The target is a flavodoxin from Methanobrevibacter, a member of a family of small proteins that carry electrons on a flavin cofactor.

Target sequence: MVNNLVAYFSCTGTSKNAAIKLANVVDGDLFEILPETPYSSDDLNYRNSESRNVKERDGKEIPKVSTKVNDINQYDTVYLVFPIWWYVAPKIINSFLEEYDLSGKRIVVSYTSGGSSLGNTIPELEPSAPGAEFISGVRFTSSDSEVDIKSKLNL

The starting design is a minibinder of 67 residues: GVEEKLAKYIDDEELIKDFIDQVRELKKQGKNSIDDIVFARIVEYGFGPFFLTDEELKKAVAIVFND

In silico complex, binder last:
Amino acid sequence: MVNNLVAYFSCTGTSKNAAIKLANVVDGDLFEILPETPYSSDDLNYRNSESRNVKERDGKEIPKVSTKVNDINQYDTVYLVFPIWWYVAPKIINSFLEEYDLSGKRIVVSYTSGGSSLGNTIPELEPSAPGAEFISGVRFTSSDSEVDIKSKLNL
Amino acid sequence: GVEEKLAKYIDDEELIKDFIDQVRELKKQGKNSIDDIVFARIVEYGFGPFFLTDEELKKAVAIVFND
């Protein structure tokens, strides 16, 4: 039996809703990637060059994850679900990956966006999980059903 | 209709449909003001709307929200 983890990051629930649907499609265990310090609205103000999200983008702050997967080794595949921030994954995703030895695992990268593709997301994530196989997943739309997601994943 | 009004801001028909669905879903989630939907849409679908100013994004959200 292949065991799947569906790990998501969501500030206001959209990526969470996508992750729930994905977890149903792949019969995966759902896991929330939570920061040690919740993001405030000021932290998420992308217009302010001094906001936390910009500092994290620029590598000046490193977000820490407060949640922990119990026994990562049971999973053969880790599905990620997150919004695209600054054309890549939010840096908390790198922090999540860096907490585990994911060598030999498949990491399927799925996301929400206003229309952009993954861009440089996979190359920017790869150093955080050396030896893992990164796979382009799907761009979720809010209208995607579980059947639509299954189709997009070729399952 | 809503699609026609949005064509002034978004010139891709599939992106227009996605945008409508995104705003409607956020409203269903309990984001009950245009400003809350604009904020949530940016955070959950990407920082910096791809071709829109902040004012244009707010107007586009309003078109769907008020429909």

The site is built largely from target loops. One stretch runs from S10 into a helix at T14 and S15, and is rich in small, polar residues. Nearby are the aromatic Y46, W85, W86 and Y87, the segment from T112 to G115, and another from R139 to S143. The binder faces them with its second and third helices, the loop after the third, and a little of the fourth.

All structures and outcomes here are computed predictions, with no assay behind them. Each variant is made from the best design so far, called the template, and compared with it. Mutations always refer to the binder.

The first variant, E44W, is expected to hurt binding. In the template, E44 on helix 3 hydrogen bonds to the side chains of target S10, T12 and S15 and to the backbone of C11, T12, G13 and S15. Such a cradle of hydroxyls and amides suits a carboxylate. Tryptophan is bulky and cannot accept these bonds, which may be why the variant has no reliable placement on the target.

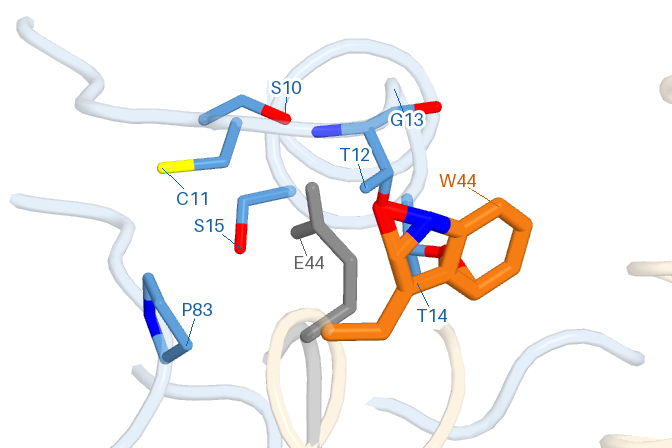
E44W beside target S10 to S15 and P83, with the old side chain in gray, the new one in orange and target residues in blue. Only one of the repeated predictions is pictured each time, with dashes for its possible hydrogen bonds; the discussion ignores those that don't recur across predictions.

E25V with Q29I is also predicted to hurt. Both lie on helix 2, where E25 rests against target S142 and Q29 grazes T12, G13, T14 and N17. Branched, greasy side chains may be a poor match for this polar surface, but the variant settles into no clear pose, and neither mutation can be singled out.

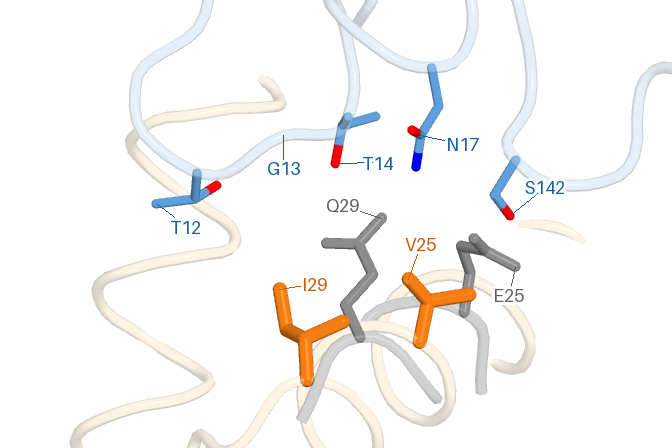
Q29I and E25V with target T12, G13, T14, N17 and S142.

Pairing F39L with F47K should hurt as well. F39 on helix 3 lies against target S41 and L44, while F47, in the following loop, nestles among target Y46, N53, W85 and W86. Putting a charge into that largely aromatic patch is a plausible cost, though the binding mode is too uncertain to show it.

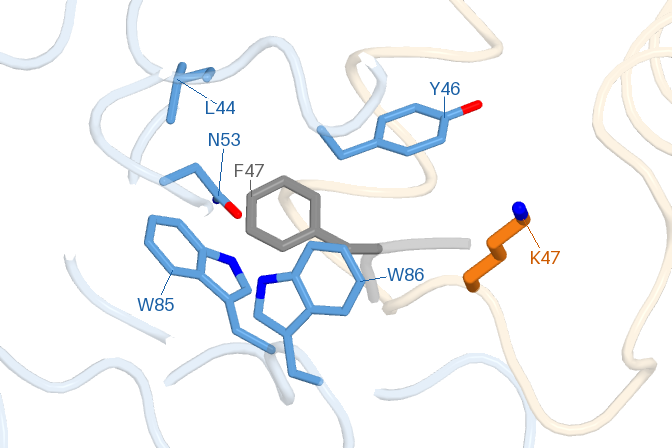
F47K with target L44, Y46, N53, W85 and W86.

R41S and Y45E together are expected to hurt. Binder R41 only brushes target G114, but Y45 covers target T14, T112 and S113 and makes a main-chain hydrogen bond with G114. Glutamate gives up the broad ring and adds a negative charge right beside binder E44. Either could contribute, as could losing the arginine, and no convincing complex emerges.

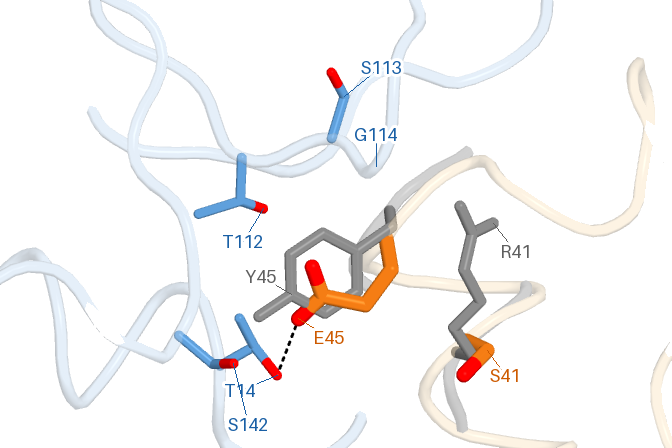
Y45E and R41S with target T14, T112, S113, G114 and S142.

For L26A with Q29K, the prediction is that they hurt. These helix 2 residues make only glancing contact, L26 with target T14 and Q29 with the area around it. The variant has no dependable pose, and such light contacts do not explain why.

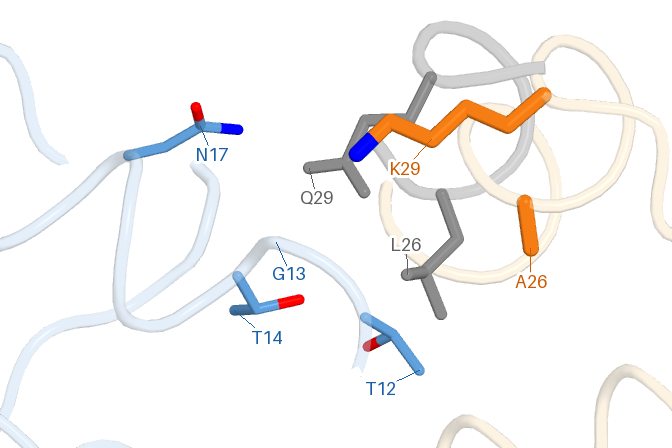
Q29K and L26A with target T12, G13, T14 and N17.

G48P is expected to help a great deal. The glycine, in the loop after helix 3, hardly reaches target Y46, whereas proline sits against Y46, W86 and Y87. Its neighbors gain too: binder F47 forms main-chain hydrogen bonds with target I84 and W86, and binder P49 meets Y46, although A40 slips off target T12. Proline probably both supplies a surface that aromatic rings favor and holds the loop in a shape that pairs with the target's backbone. This variant becomes the template.

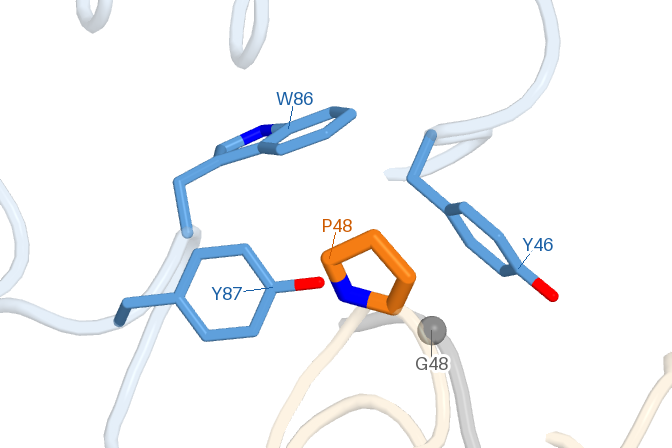
G48P with target Y46, W86 and Y87.

Combining E44L with F47P is predicted to hurt badly. Leucine cannot make the side-chain hydrogen bonds that E44 makes around target S10 to S15. Proline lacks the backbone NH that F47 can offer as it pairs with target I84 and W86. Both contact areas are disturbed at once, and the binder finds no well-defined position.

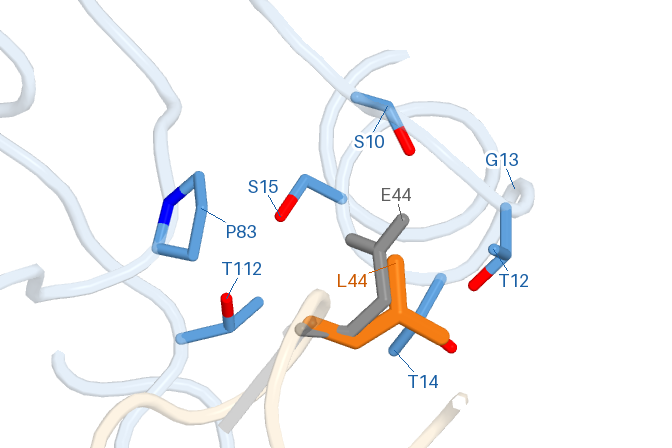
E44L, with the variant laid onto the earlier design's pose, beside target S10, T12 to S15, P83 and T112.

F47M together with F51P is expected to help. Methionine keeps the packing with target Y46, N53 and W85 and the main-chain bonds to I84 and W86, giving up only the packing against W86. An aromatic ring is evidently not required here. Further along the loop, F51 skims target G114, and the proline replacing it has no lasting contact. The gain could come from methionine's flexible fit or from a stiffer loop, but the contacts do not decide it. Both mutations enter the template.

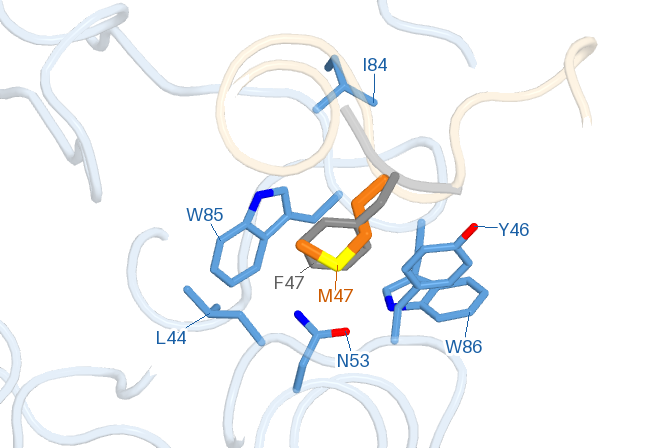
F47M with target L44, Y46, N53, I84, W85 and W86.

On its own, M47P should hurt severely. Proline touches target Y46 and W86 but loses N53, W85 and the main-chain bonds to I84 and W86. Binder P48 also comes away from W86 and Y87, and new hydrogen bonds from binder Q22, Q29 and K31 do not compensate. Since phenylalanine and methionine both support the backbone pairing, position 47 appears to need an ordinary backbone with a free NH.

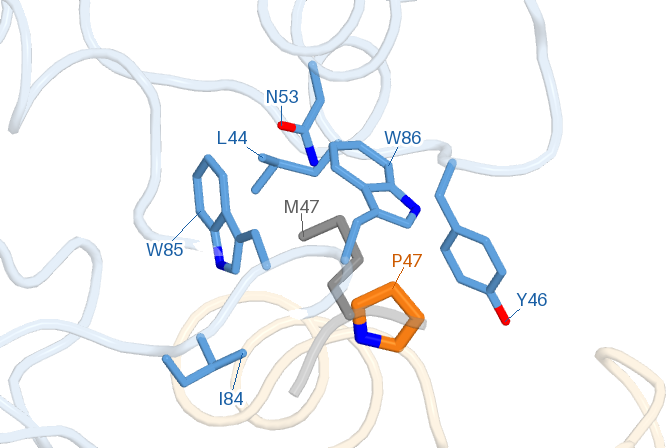
M47P with target L44, Y46, N53, I84, W85 and W86.

I42R with D54E is expected to hurt substantially. Locally, little is lost: arginine lies against target Y46 as isoleucine did, and the glutamate on helix 4 keeps the hydrogen bond to Y46 and the salt bridge to target R47. Farther off, binder F39 shifts from target S41 toward N45 and Y46, and binder E44 loses its bonds to the G13 backbone and the S15 side chain. The longer side chains may nudge the binder enough to loosen E44.

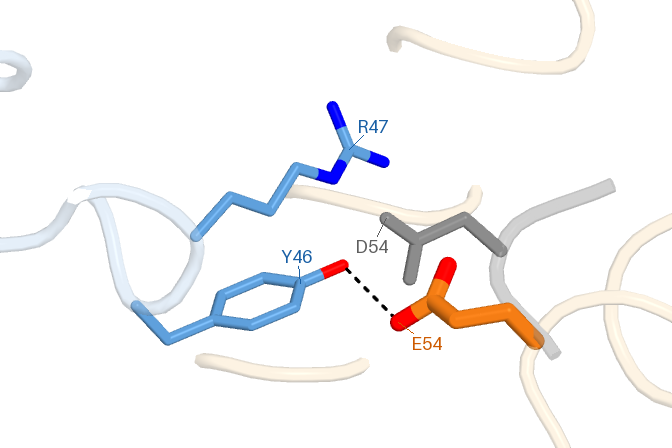
D54E with target Y46 and R47.

The predicted effect of E44Q with Y45D is to hurt heavily. Glutamine removes the charge from the cradle at target S10 to S15, while aspartate removes the ring that lies over target T14, T112 and S113. No trustworthy pose remains, so the loss cannot be divided between them.

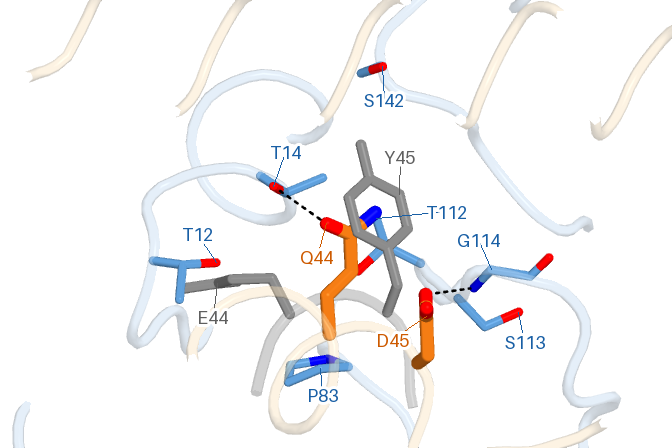
E44Q and Y45D with target T12, T14, P83, T112, S113, G114 and S142.

L26I with F39L is expected to make little difference. Position 26 still just grazes target T14, and the smaller L39 has a lighter hold on target S41 and L44. Binder D18 loses its salt bridge to target R139, while binder Q22 and Q29 gain hydrogen bonds to T141 and T14. The template stays as it is. That F39L is tolerated here suggests F47K was the greater problem in their earlier pairing, although the template has changed since.

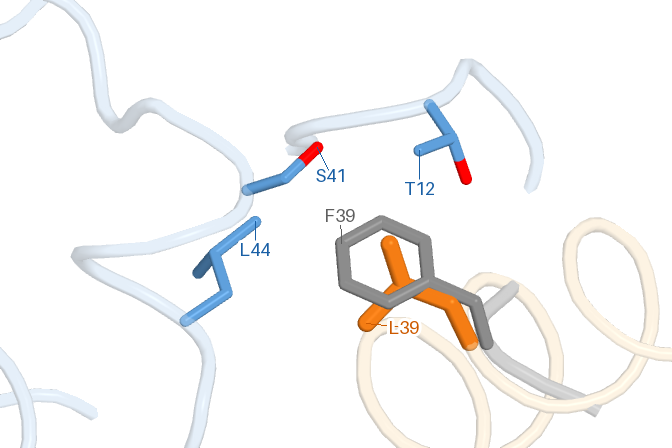
F39L with target T12, S41 and L44.

A40V plus E44Q should hurt by a wide margin. Valine on helix 3 makes fuller contact with target T12 than alanine did. Glutamine still bonds to target S10 and S15, but loses the T12 hydroxyl and the backbone of C11, T12 and G13. Although similar in size to glutamate, it is neutral and swaps an accepting oxygen for a donating NH2, an apparently poor trade in a loop lined with donors. The valine may share the blame.

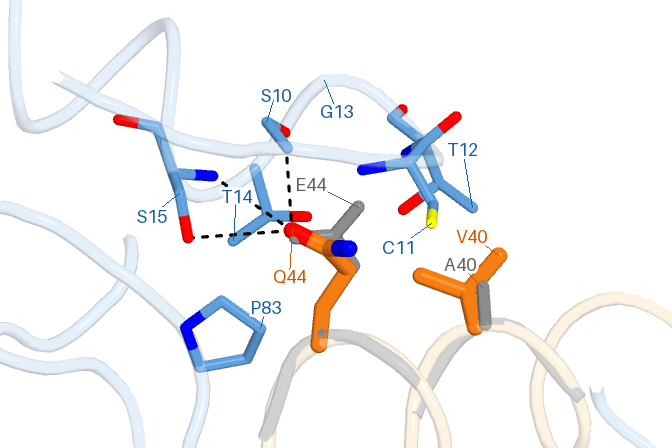
E44Q and A40V with target S10 to S15 and P83.

L15W with P48S is also expected to hurt greatly. L15 on helix 2 rests on target G115, and tryptophan makes no consistent contact in its place. Serine at 48 keeps target Y87 but lets go of Y46 and W86. Binder M47 loses its main-chain bond to W86, and D54 its hydrogen bond to Y46. This fits the idea that proline organizes the loop, though the tryptophan's share is unknown.

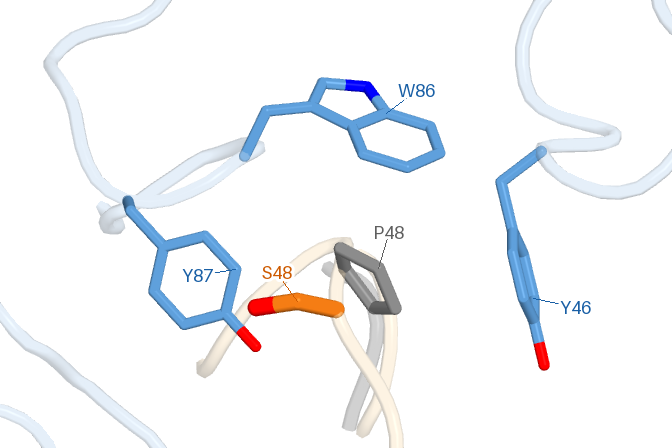
P48S with target Y46, W86 and Y87.

E44D is predicted to hurt. Aspartate keeps the charge and much of the network, bonding to the side chains of target S10 and T12 and the backbone from C11 to T14. It no longer reaches S15, however, and binder Y45 loses its packing on target T112. Charge alone seems insufficient: glutamate's extra carbon probably lets it span the cradle while its neighbors stay seated.

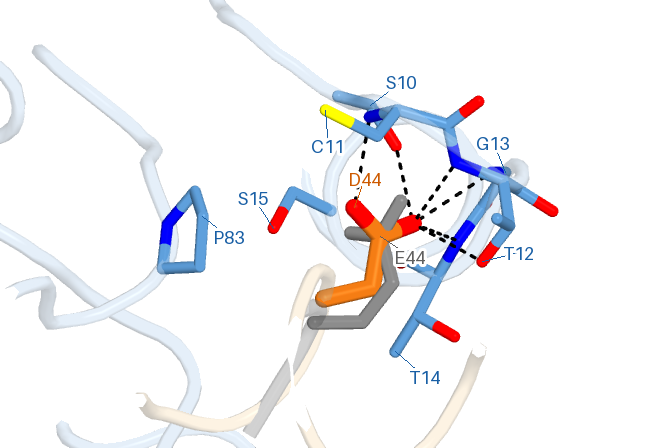
E44D with target S10 to S15 and P83.

D18Y with E25Y, both on helix 2, is expected to help. Y18 gives up the salt bridge to target R139 and lies against G115 and T141. Y25 extends the contact with target S142 to S143 and hydrogen bonds to target K21. Between them, binder D21 packs against S142 and Q22 bonds to the backbone of S113 and G114, while V43 and P48 lose contact with target C11 and Y87, respectively. Tyrosines may suit this surface of small residues by covering it while still offering a polar tip. The two are carried into the template together, their separate effects unknown.

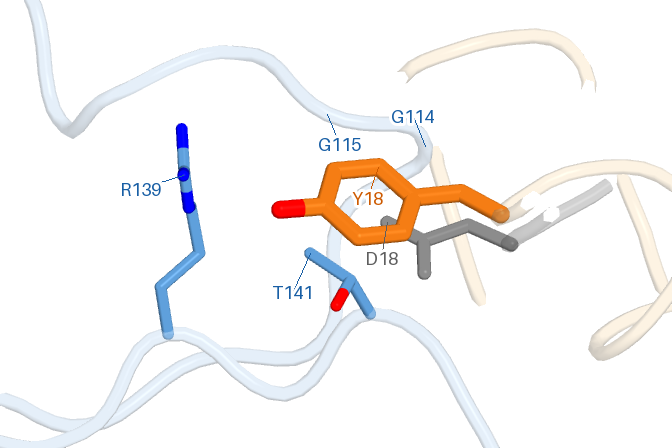
D18Y with target G114, G115, R139 and T141.

I42D and V43I are expected to hurt sharply. In the template, I42 leans on target Y46, and V43 touches target L44 while its backbone bonds to W85. Aspartate puts a charge where a hydrophobic contact was, and isoleucine adds bulk next to binder E44. Either might be responsible, as the variant cannot be placed with confidence.

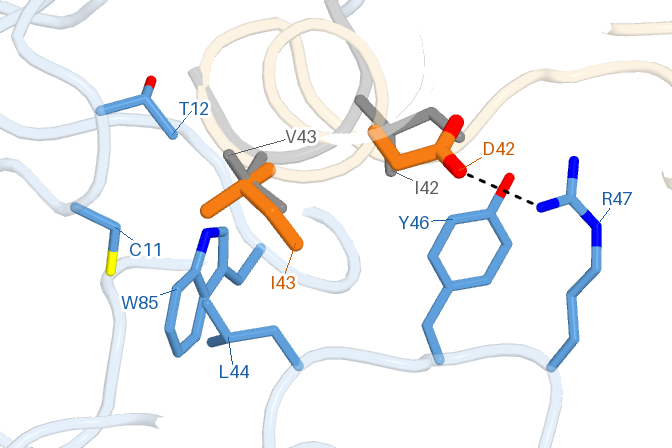
V43I and I42D with target C11, T12, L44, Y46, R47 and W85.

L15H should leave binding about the same. Histidine rests on target G115 just as leucine does, suggesting that this contact does not require a strictly hydrophobic side chain. The template keeps leucine.

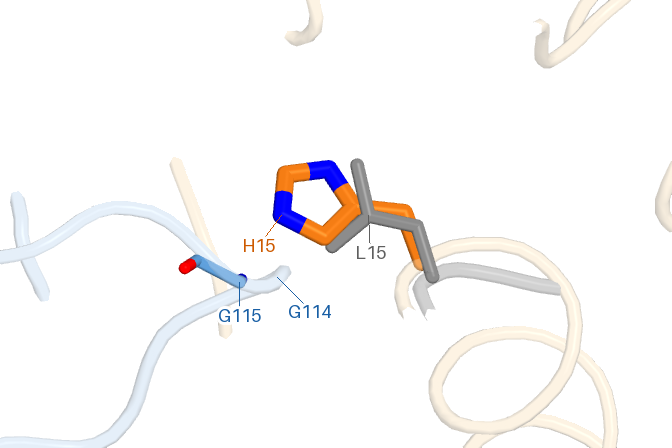
L15H with target G114 and G115.

V43Y is predicted to hurt a great deal. Valine fits beside target L44 with its backbone bonded to W85, whereas the tyrosine variant yields no credible pose. Together with the variant containing V43I, this suggests that there is little spare room at position 43.

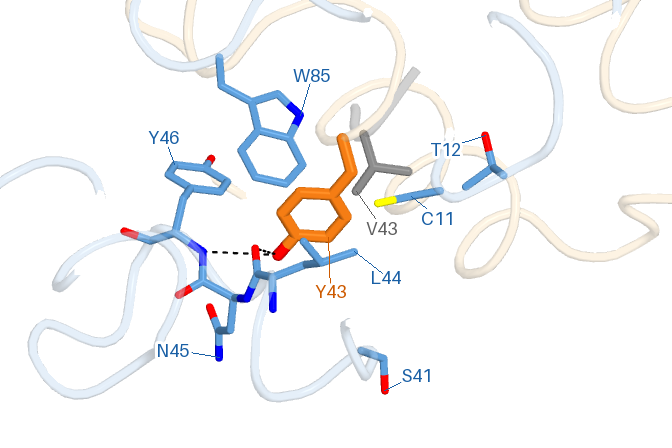
V43Y with target C11, T12, S41, L44, N45, Y46 and W85.

The best design overall carries D18Y, E25Y, F47M, G48P and F51P. It is predicted to bind far better than the starting design, and its interface is modelled with confidence.

Final sequence: GVEEKLAKYIDDEELIKYFIDQVRYLKKQGKNSIDDIVFARIVEYGMPPFPLTDEELKKAVAIVFND

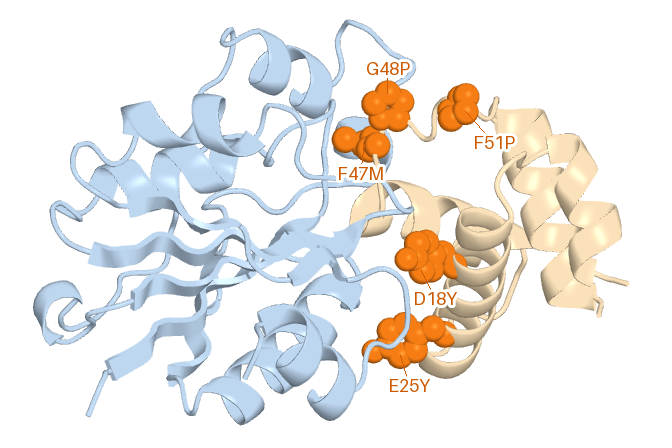
The whole final complex, with the target in pale blue, the binder in pale orange and the side chains that differ from the start as orange spheres.

Against this target, the predictions favor a glutamate at binder position 44, reaching into the hydroxyls and backbone amides of target S10 to S15. Every variant that replaces it fares worse, even with aspartate. Beside it, they favor a compact valine at 43 and keeping the tyrosine at 45 and the isoleucine at 42, although those last two were only changed in pairs.

At the target's aromatic patch, the predictions favor a hydrophobic residue at binder 47, such as methionine, with its backbone free to pair with target I84 and W86. Proline belongs at 48, against target Y46 and W86, and the best design has another at 51 and keeps D54 paired with target R47. On helix 2, tyrosines at 18 and 25 are jointly favored over the original acids, while 15, 26 and 39 tolerate some substitution.

The changes to avoid are proline at 47, a large ring at 43 and any loss of charge or reach at 44. With less certainty, the predictions also argue against charged residues at 42, 45 and 47.